Substitutions in a minibinder against phage tail protein X

A loop aspartate stands out on phage tail protein X from Veillonella, because both interface helices of the starting 78-residue minibinder converge on it. The target sequence may represent just one domain of the protein. All structures here are computed, and whether a change helps or harms binding is a prediction that no experiment has checked.

Target: MAIKYTTRLGDMWDVIAKEQMGDERFMSVLMKANPDYINYDMLPSGITLNIPSVTKKTIVNLPPWRR

Starting binder: SLYRFIRRAWQWLIKRILKFDAYYSEESRRIERTFVRIYRLIRKLLAAMGTGPSESDVEELMSLLREMGYDVSFAYAD

Backbone model:
Amino acid sequence: MAIKYTTRLGDMWDVIAKEQMGDERFMSVLMKANPDYINYDMLPSGITLNIPSVTKKTIVNLPPWRR
Amino acid sequence: SLYRFIRRAWQWLIKRILKFDAYYSEESRRIERTFVRIYRLIRKLLAAMGTGPSESDVEELMSLLREMGYDVSFAYAD
């Protein structure tokens, strides 16, 4: 279940990922969860983003090309 | 032009992110952090277009894009 986040003036994809998901590296996961806004290099204020859940317990099998 | 190169790099990054499947591995973490570095450089360069973008930032962006499989020589050909 995704959490909702309403953007503020000056919000950036990497900063939101850091603050809401714990690490800037989750920026790509955040952007994929919000494809309607993915083209904004700077996010407008007042839009609602879905914040996907990421945990170590979401680790599954190795990539398909690896046994 | 530099601006056009940077905008094309942004569109390429978006396409790469949309196709990227996160999975457990050191490679996945490196790719995710490289996405962040590319994004930050693009934003920094776009913000600097009126005042003089750094050549070292352009070189770093090109290096990261090349590492991720982007053909920067085609992008520079106009």
């Amino acid at each position: 279940m995704a959490i909702k986040y309403t953007t503020r003036l000056g919000d950036m994809w990497d900063v939101i990922a850091k603050e809401q998901m714990g690490d800037e590296r989750f920026m790509s996961v955040l952007m994929k969860a919000n494809p309607d806004y993915i083209n904004y290099d700077m996010l407008p204020s007042g839009i609602t983003l879905n914040i996907p859940s990421v945990t170590k317990k979401t680790i599954v099998n190795l990539p398909p090309w690896r046994r | 032009s530099l601006y056009r190169f940077i905008r094309r790099a942004w569109q390429w990054l978006i396409k790469r992110i949309l196709k990227f499947d996160a999975y457990y591995s050191e490679e996945s973490r490196r790719i995710e952090r490289t996405f962040v570095r590319i994004y930050r450089l693009i934003r920094k360069l776009l913000a600097a277009m009126g005042t003089g973008p750094s050549e070292s930032d352009v070189e770093e962006l090109m290096s990261l894009l090349r590492e991720m499989g982007y053909d920067v020589s085609f992008a520079y050909a106009d």

That aspartate is target Asp41. The binder's first helix lies along target Ile38 to Asp41, while its second runs from target Asp23, Glu24 and Arg25 toward Met12, Trp13 and Asp14. Each trial is compared with the working design, the best so far, which is initially the starting binder. All substitutions are in the binder.

Trial 1, Leu18→Arg, makes no appreciable difference in silico. Both residues pack against target Ile38 from the first helix, so the aliphatic stem of arginine can apparently stand in for leucine. The working design is unchanged.

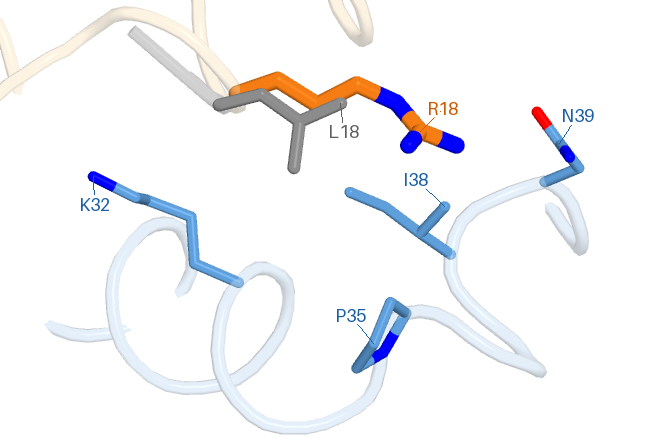
Leu18→Arg near target Ile38 and Asn39, with the old side chain gray, the new one orange and target residues blue. Only one of the repeated predictions is pictured each time, with dashes for its possible hydrogen bonds; the description keeps to bonds found in a majority of the models.

Trial 2, Trp10→Tyr/Tyr24→Trp/Arg40→Tyr, is strongly disfavored by the calculation and is dropped. In the first helix, Tyr10 loses tryptophan's contact with target Met31 and trades a hydrogen bond to the Asn39 backbone for bonds to the Ile38 and Tyr40 backbones. Loop position 24 has no steady contact either way. In the second helix, Tyr40 only grazes target Asp14, where arginine formed salt bridges with Asp14 and Glu24. The bridges from binder Glu32 to target Arg25 and binder Arg33 to target Asp23 also vanish. Lost charge pairing is a plausible cause, though no substitution is isolated.

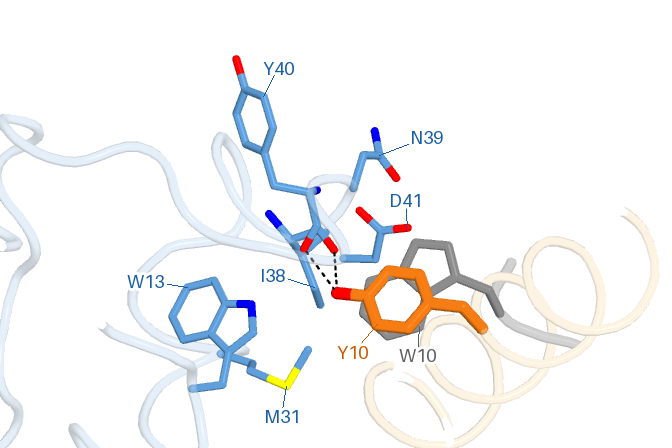
Trp10→Tyr beside target Met31 and Ile38 to Asp41.

Trial 3, Arg33→His/Tyr39→Phe/Arg43→Gln, underperforms badly in silico and is also discarded. Along the second helix, His33 loses the salt bridge to target Asp23, and Phe39 lacks the hydroxyl that bonded to the backbones of target Trp13 and Asp41. Gln43 gains a bond to that Asp41 backbone but leaves target Met42. The pose shifts, and binder Arg7 and Glu32 lose their salt bridges too, so the damage may be spread across the interface.

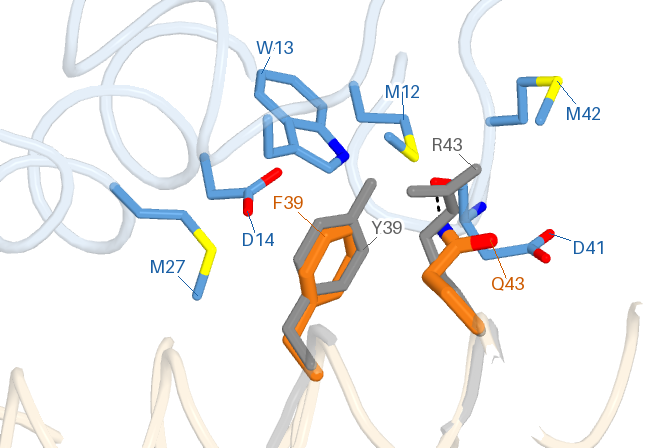
Tyr39→Phe and Arg43→Gln among target Met12, Trp13, Asp14 and Asp41.

Trial 4, Leu18→Arg/Tyr24→Glu/Arg29→Glu, is predicted to improve binding and becomes the working design. Arg18 still rests on target Ile38, and Glu24 in the binder's loop finds no steady partner. Position 29, in the second helix, formerly laid one arginine against another, target Arg25, and now forms a salt bridge with it. That is a chemically sensible exchange, but this trial cannot assign it the credit.

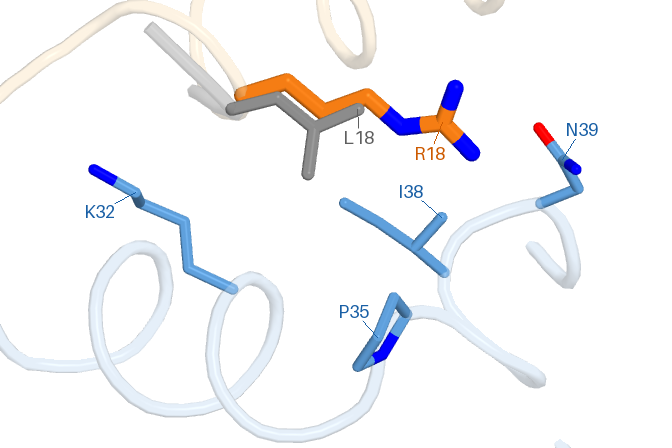
Leu18→Arg with target Lys32, Pro35, Ile38 and Asn39.

Trial 5, Arg7→Asn/Tyr39→Phe/Leu46→Tyr, ranks level with the working design and is not kept. Asn7 gives up the first helix's salt bridge to target Asp41. Phe39 loses its backbone hydrogen bonds and its packing on that aspartate, while staying against target Trp13, Asp14 and Met27. Meanwhile binder Tyr46 packs on Asp41, which leucine hardly reached, and binder Arg43 bonds to its backbone. These gains may offset the losses, and they suggest that phenylalanine alone does not explain trial 3.

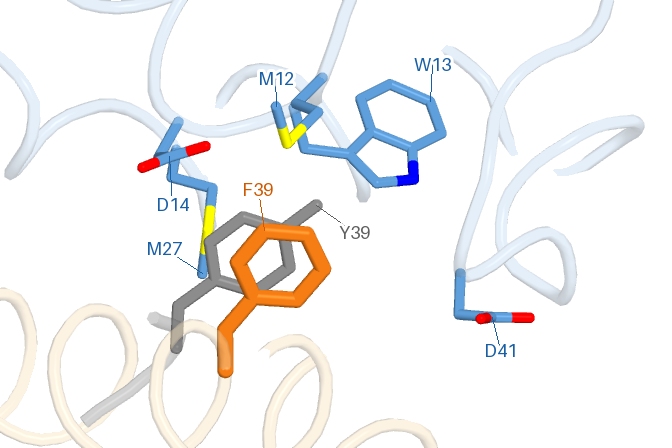
Tyr39→Phe against target Trp13, Asp14, Met27 and Asp41.

Trial 6, Arg7→His/Ile17→Trp/Glu32→Tyr, ranks far worse and is set aside. The model cannot place this binder reliably, so only the old contacts are informative. Binder Arg7 and Glu32 paired with target Asp41 and Arg25, and Ile17 sat against target Ser28, Met31 and Lys32. A bulky indole may not fit there, but the charge changes could also be responsible.

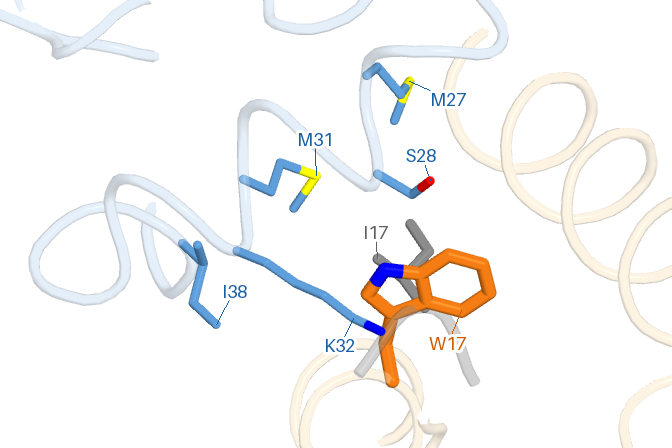
Ile17→Trp near target Ser28, Met31 and Lys32.

Trial 7, Trp10→Phe/Arg18→Lys/Arg43→Lys, is computed to be unfavorable, leaving the working design in place. Phe10 still packs on target Asn39, Tyr40 and Asp41, but has no ring NH to donate to the Asn39 backbone. Lys18 keeps the contact with target Ile38, while Lys43 stays on target Met12 and adds a salt bridge to Asp14. Losing tryptophan's combination of size and hydrogen bonding is the likeliest cost, though unproven.

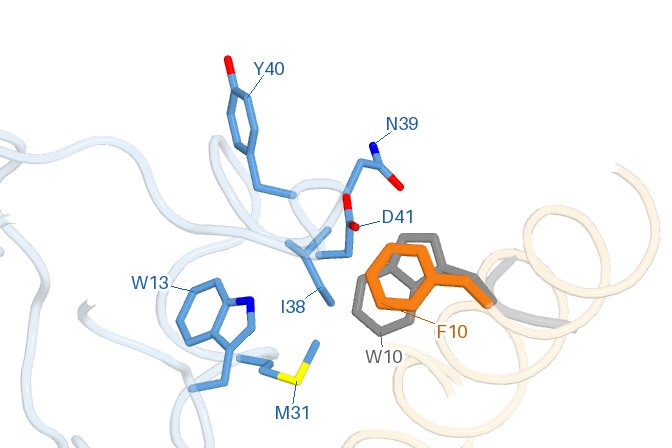
Trp10→Phe beside target Asn39, Tyr40 and Asp41.

With Arg33→Tyr in trial 8, predicted binding holds steady, and arginine stays. Tyrosine replaces the salt bridge to target Asp23 with a hydrogen bond and packing. It also remains against target Arg25 without bringing a like charge close, so the effects may cancel.

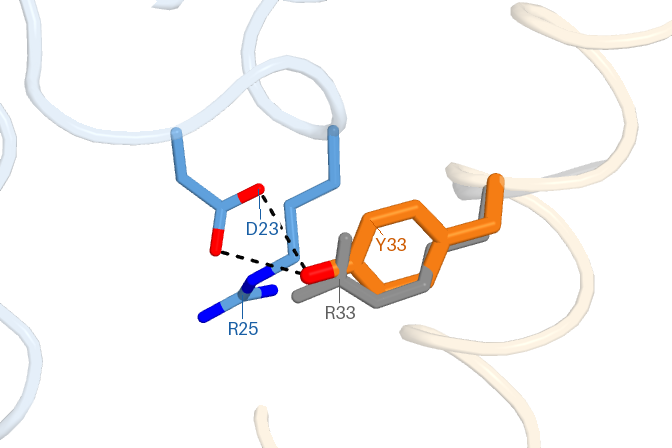
Arg33→Tyr next to target Asp23 and Arg25.

Trial 9, Glu24→Asn, is neutral in the calculation and is not adopted. Neither side chain at this binder loop position holds a steady contact, so its negative charge appears dispensable.

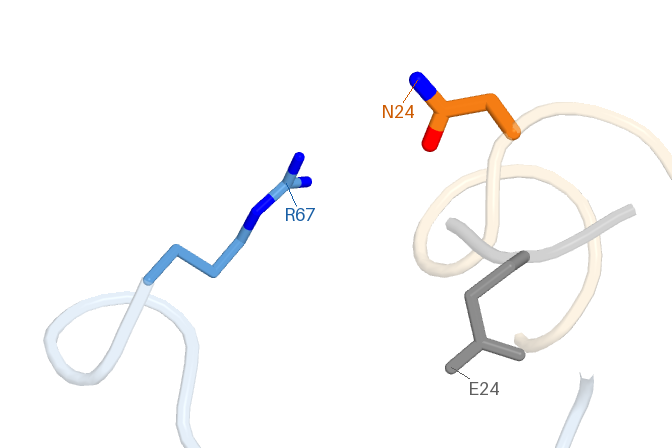
Glu24→Asn with target Arg67, the old binder overlaid on the new pose.

Trial 10, Ala22→Pro, likewise ties with the working design in silico and is left out. Alanine in this loop only brushes target Val29, and proline has no lasting contact. Binder Asp21 loses its salt bridge to target Lys32, while binder Tyr39 gains packing on target Met12, with no evident net effect.

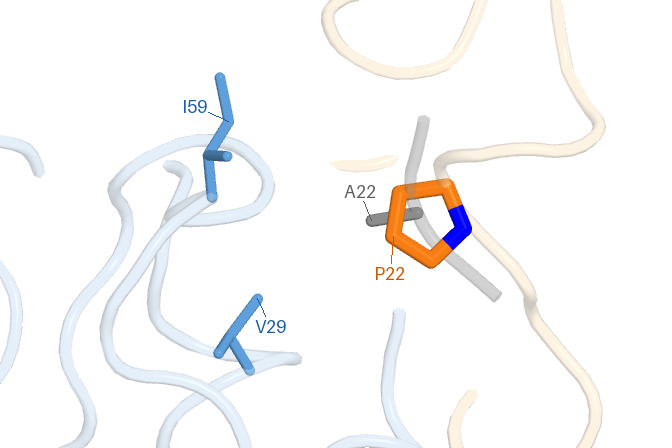
Ala22→Pro near target Val29 and Ile59.

Trial 11, Tyr23→Leu/Glu24→Gln/Glu32→Arg, is predicted to impair binding and is dropped. The substituted loop positions have little contact before or after, with Gln24 just skimming target Thr58 and Ile59. Binder Arg32 still packs on target Arg25, but a like charge now replaces the salt bridge, making it the leading suspect. The bridges from binder Asp21 to target Lys32 and binder Arg33 to target Asp23 disappear as well.

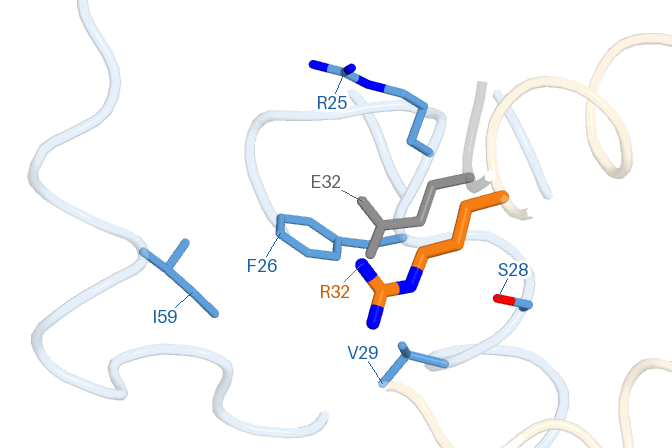
Glu32→Arg near target Arg25, Ser28 and Val29.

For trial 12, Glu24→Arg, the computed ranking barely moves, and glutamate is retained. Neither residue engages the target steadily. Binder Asp21 again loses its bridge to target Lys32, which suggests that this pairing contributes little.

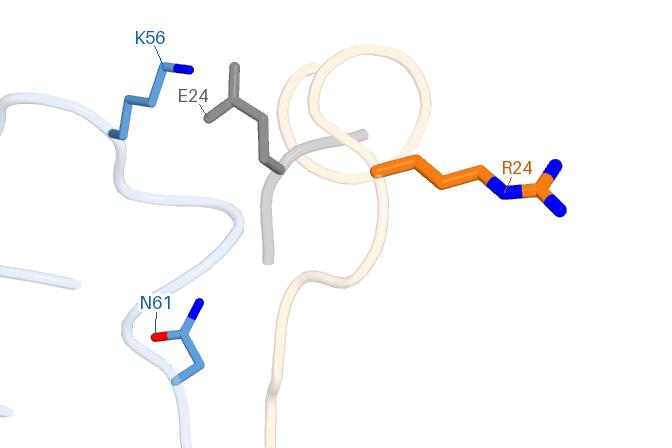
Glu24→Arg with target Lys56 and Asn61.

Trial 13, Glu29→Arg, performs about as well in silico as the working design, which stands. This reversal keeps the packing on target Arg25 but removes the salt bridge. That bridge alone therefore seems insufficient to explain the gain in trial 4.

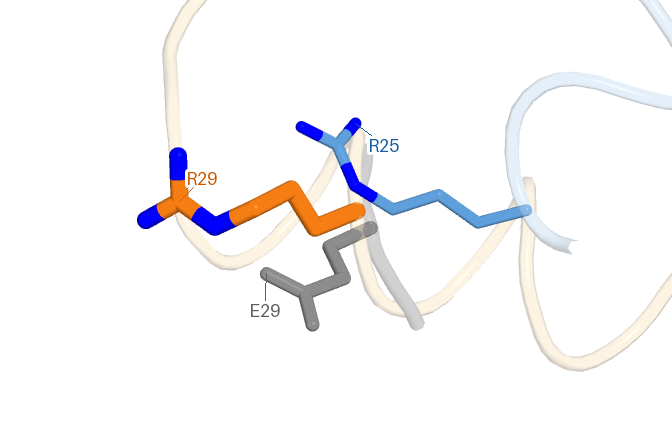
Glu29→Arg beside target Arg25.

Trial 14, Glu24→Tyr, is neither favored nor disfavored by the calculation and is not kept. The restored tyrosine, like glutamate, lacks a steady partner. Each substitution from trial 4 has now looked neutral when made or undone alone, so their benefit may be a sum of small effects.

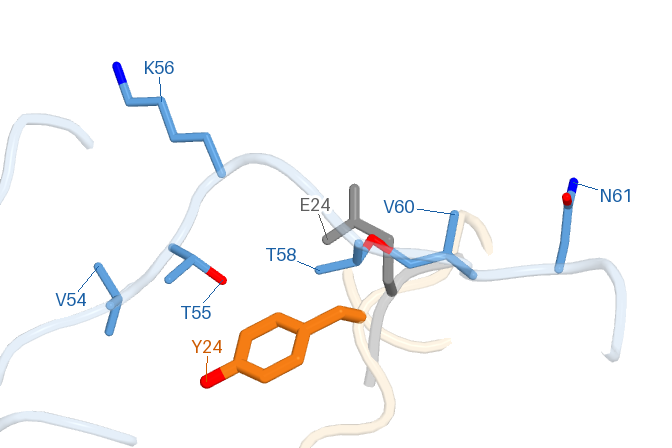
Glu24→Tyr near target Lys56, Thr58 and Val60.

Trial 15, Ile14→Val, outperforms the working design in silico and replaces it. Isoleucine in the first helix packs on target Ile38 and Asn39, whereas valine, one carbon smaller, touches only Ile38. The gain belongs to this substitution, although the contacts do not explain it. Valine may simply sit more comfortably against the target loop.

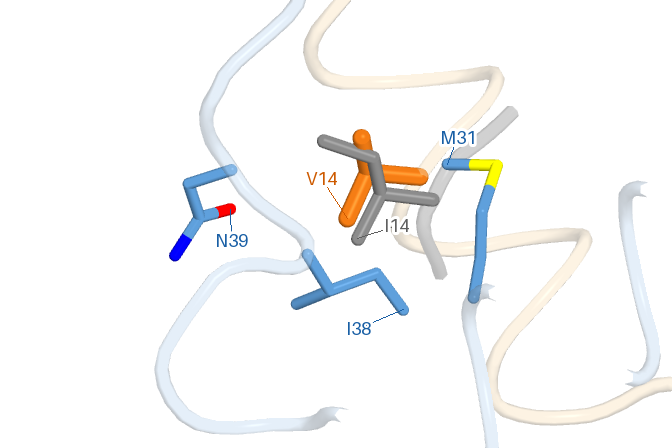
Ile14→Val near target Met31, Ile38 and Asn39.

Trial 16, Val14→Ile/Arg18→Leu/Arg66→Glu, is disfavored by the calculation, so the working design is unchanged. Ile14 regains the contact with target Asn39, Leu18 packs on target Ile38 as arginine did, and position 66 in the third helix has no steady contact in either form. The result fits a preference for valine at 14, though the other substitutions may contribute.

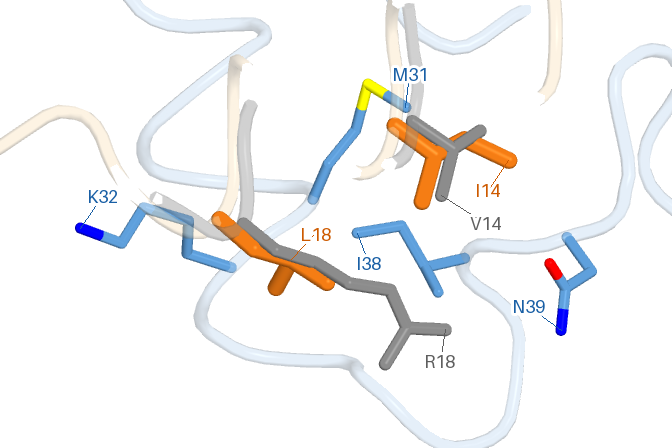
Val14→Ile and Arg18→Leu near target Ile38 and Asn39.

The best design overall comes from trial 15 and carries Ile14→Val/Leu18→Arg/Tyr24→Glu/Arg29→Glu. It is predicted to bind better than the starting binder, and its interface is modelled with confidence.

Final binder: SLYRFIRRAWQWLVKRIRKFDAYESEESERIERTFVRIYRLIRKLLAAMGTGPSESDVEELMSLLREMGYDVSFAYAD

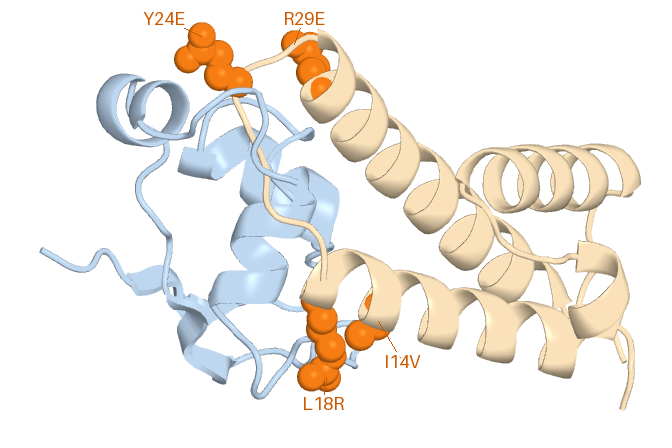
The final complex, with the target pale blue, the binder pale orange and side chains that differ from the start as orange spheres.

Against this target, the predictions favor a first helix with tryptophan at 10, packing on the target's Asn39 to Asp41 loop and bonding to its backbone, and a small branched valine at 14 against target Ile38. Isoleucine at 17 is the safer choice over target Met31, and either leucine or arginine serves at 18. On the second helix, they favor an aromatic ring at 39 against target Trp13 and Met27, arginine at 40 for target Asp14 and Glu24, and glutamate at 32 for target Arg25. Apart from valine at 14, these preferences rest on grouped substitutions and are less certain.

Binder position 33 accepts arginine or tyrosine opposite target Asp23, position 29 accepts either charge, and loop positions 22 and 24 look permissive. The changes to avoid, on the computed evidence, are a smaller ring at 10, extra bulk at 14 or 17, and removal of the complementary charges at 32 and 40.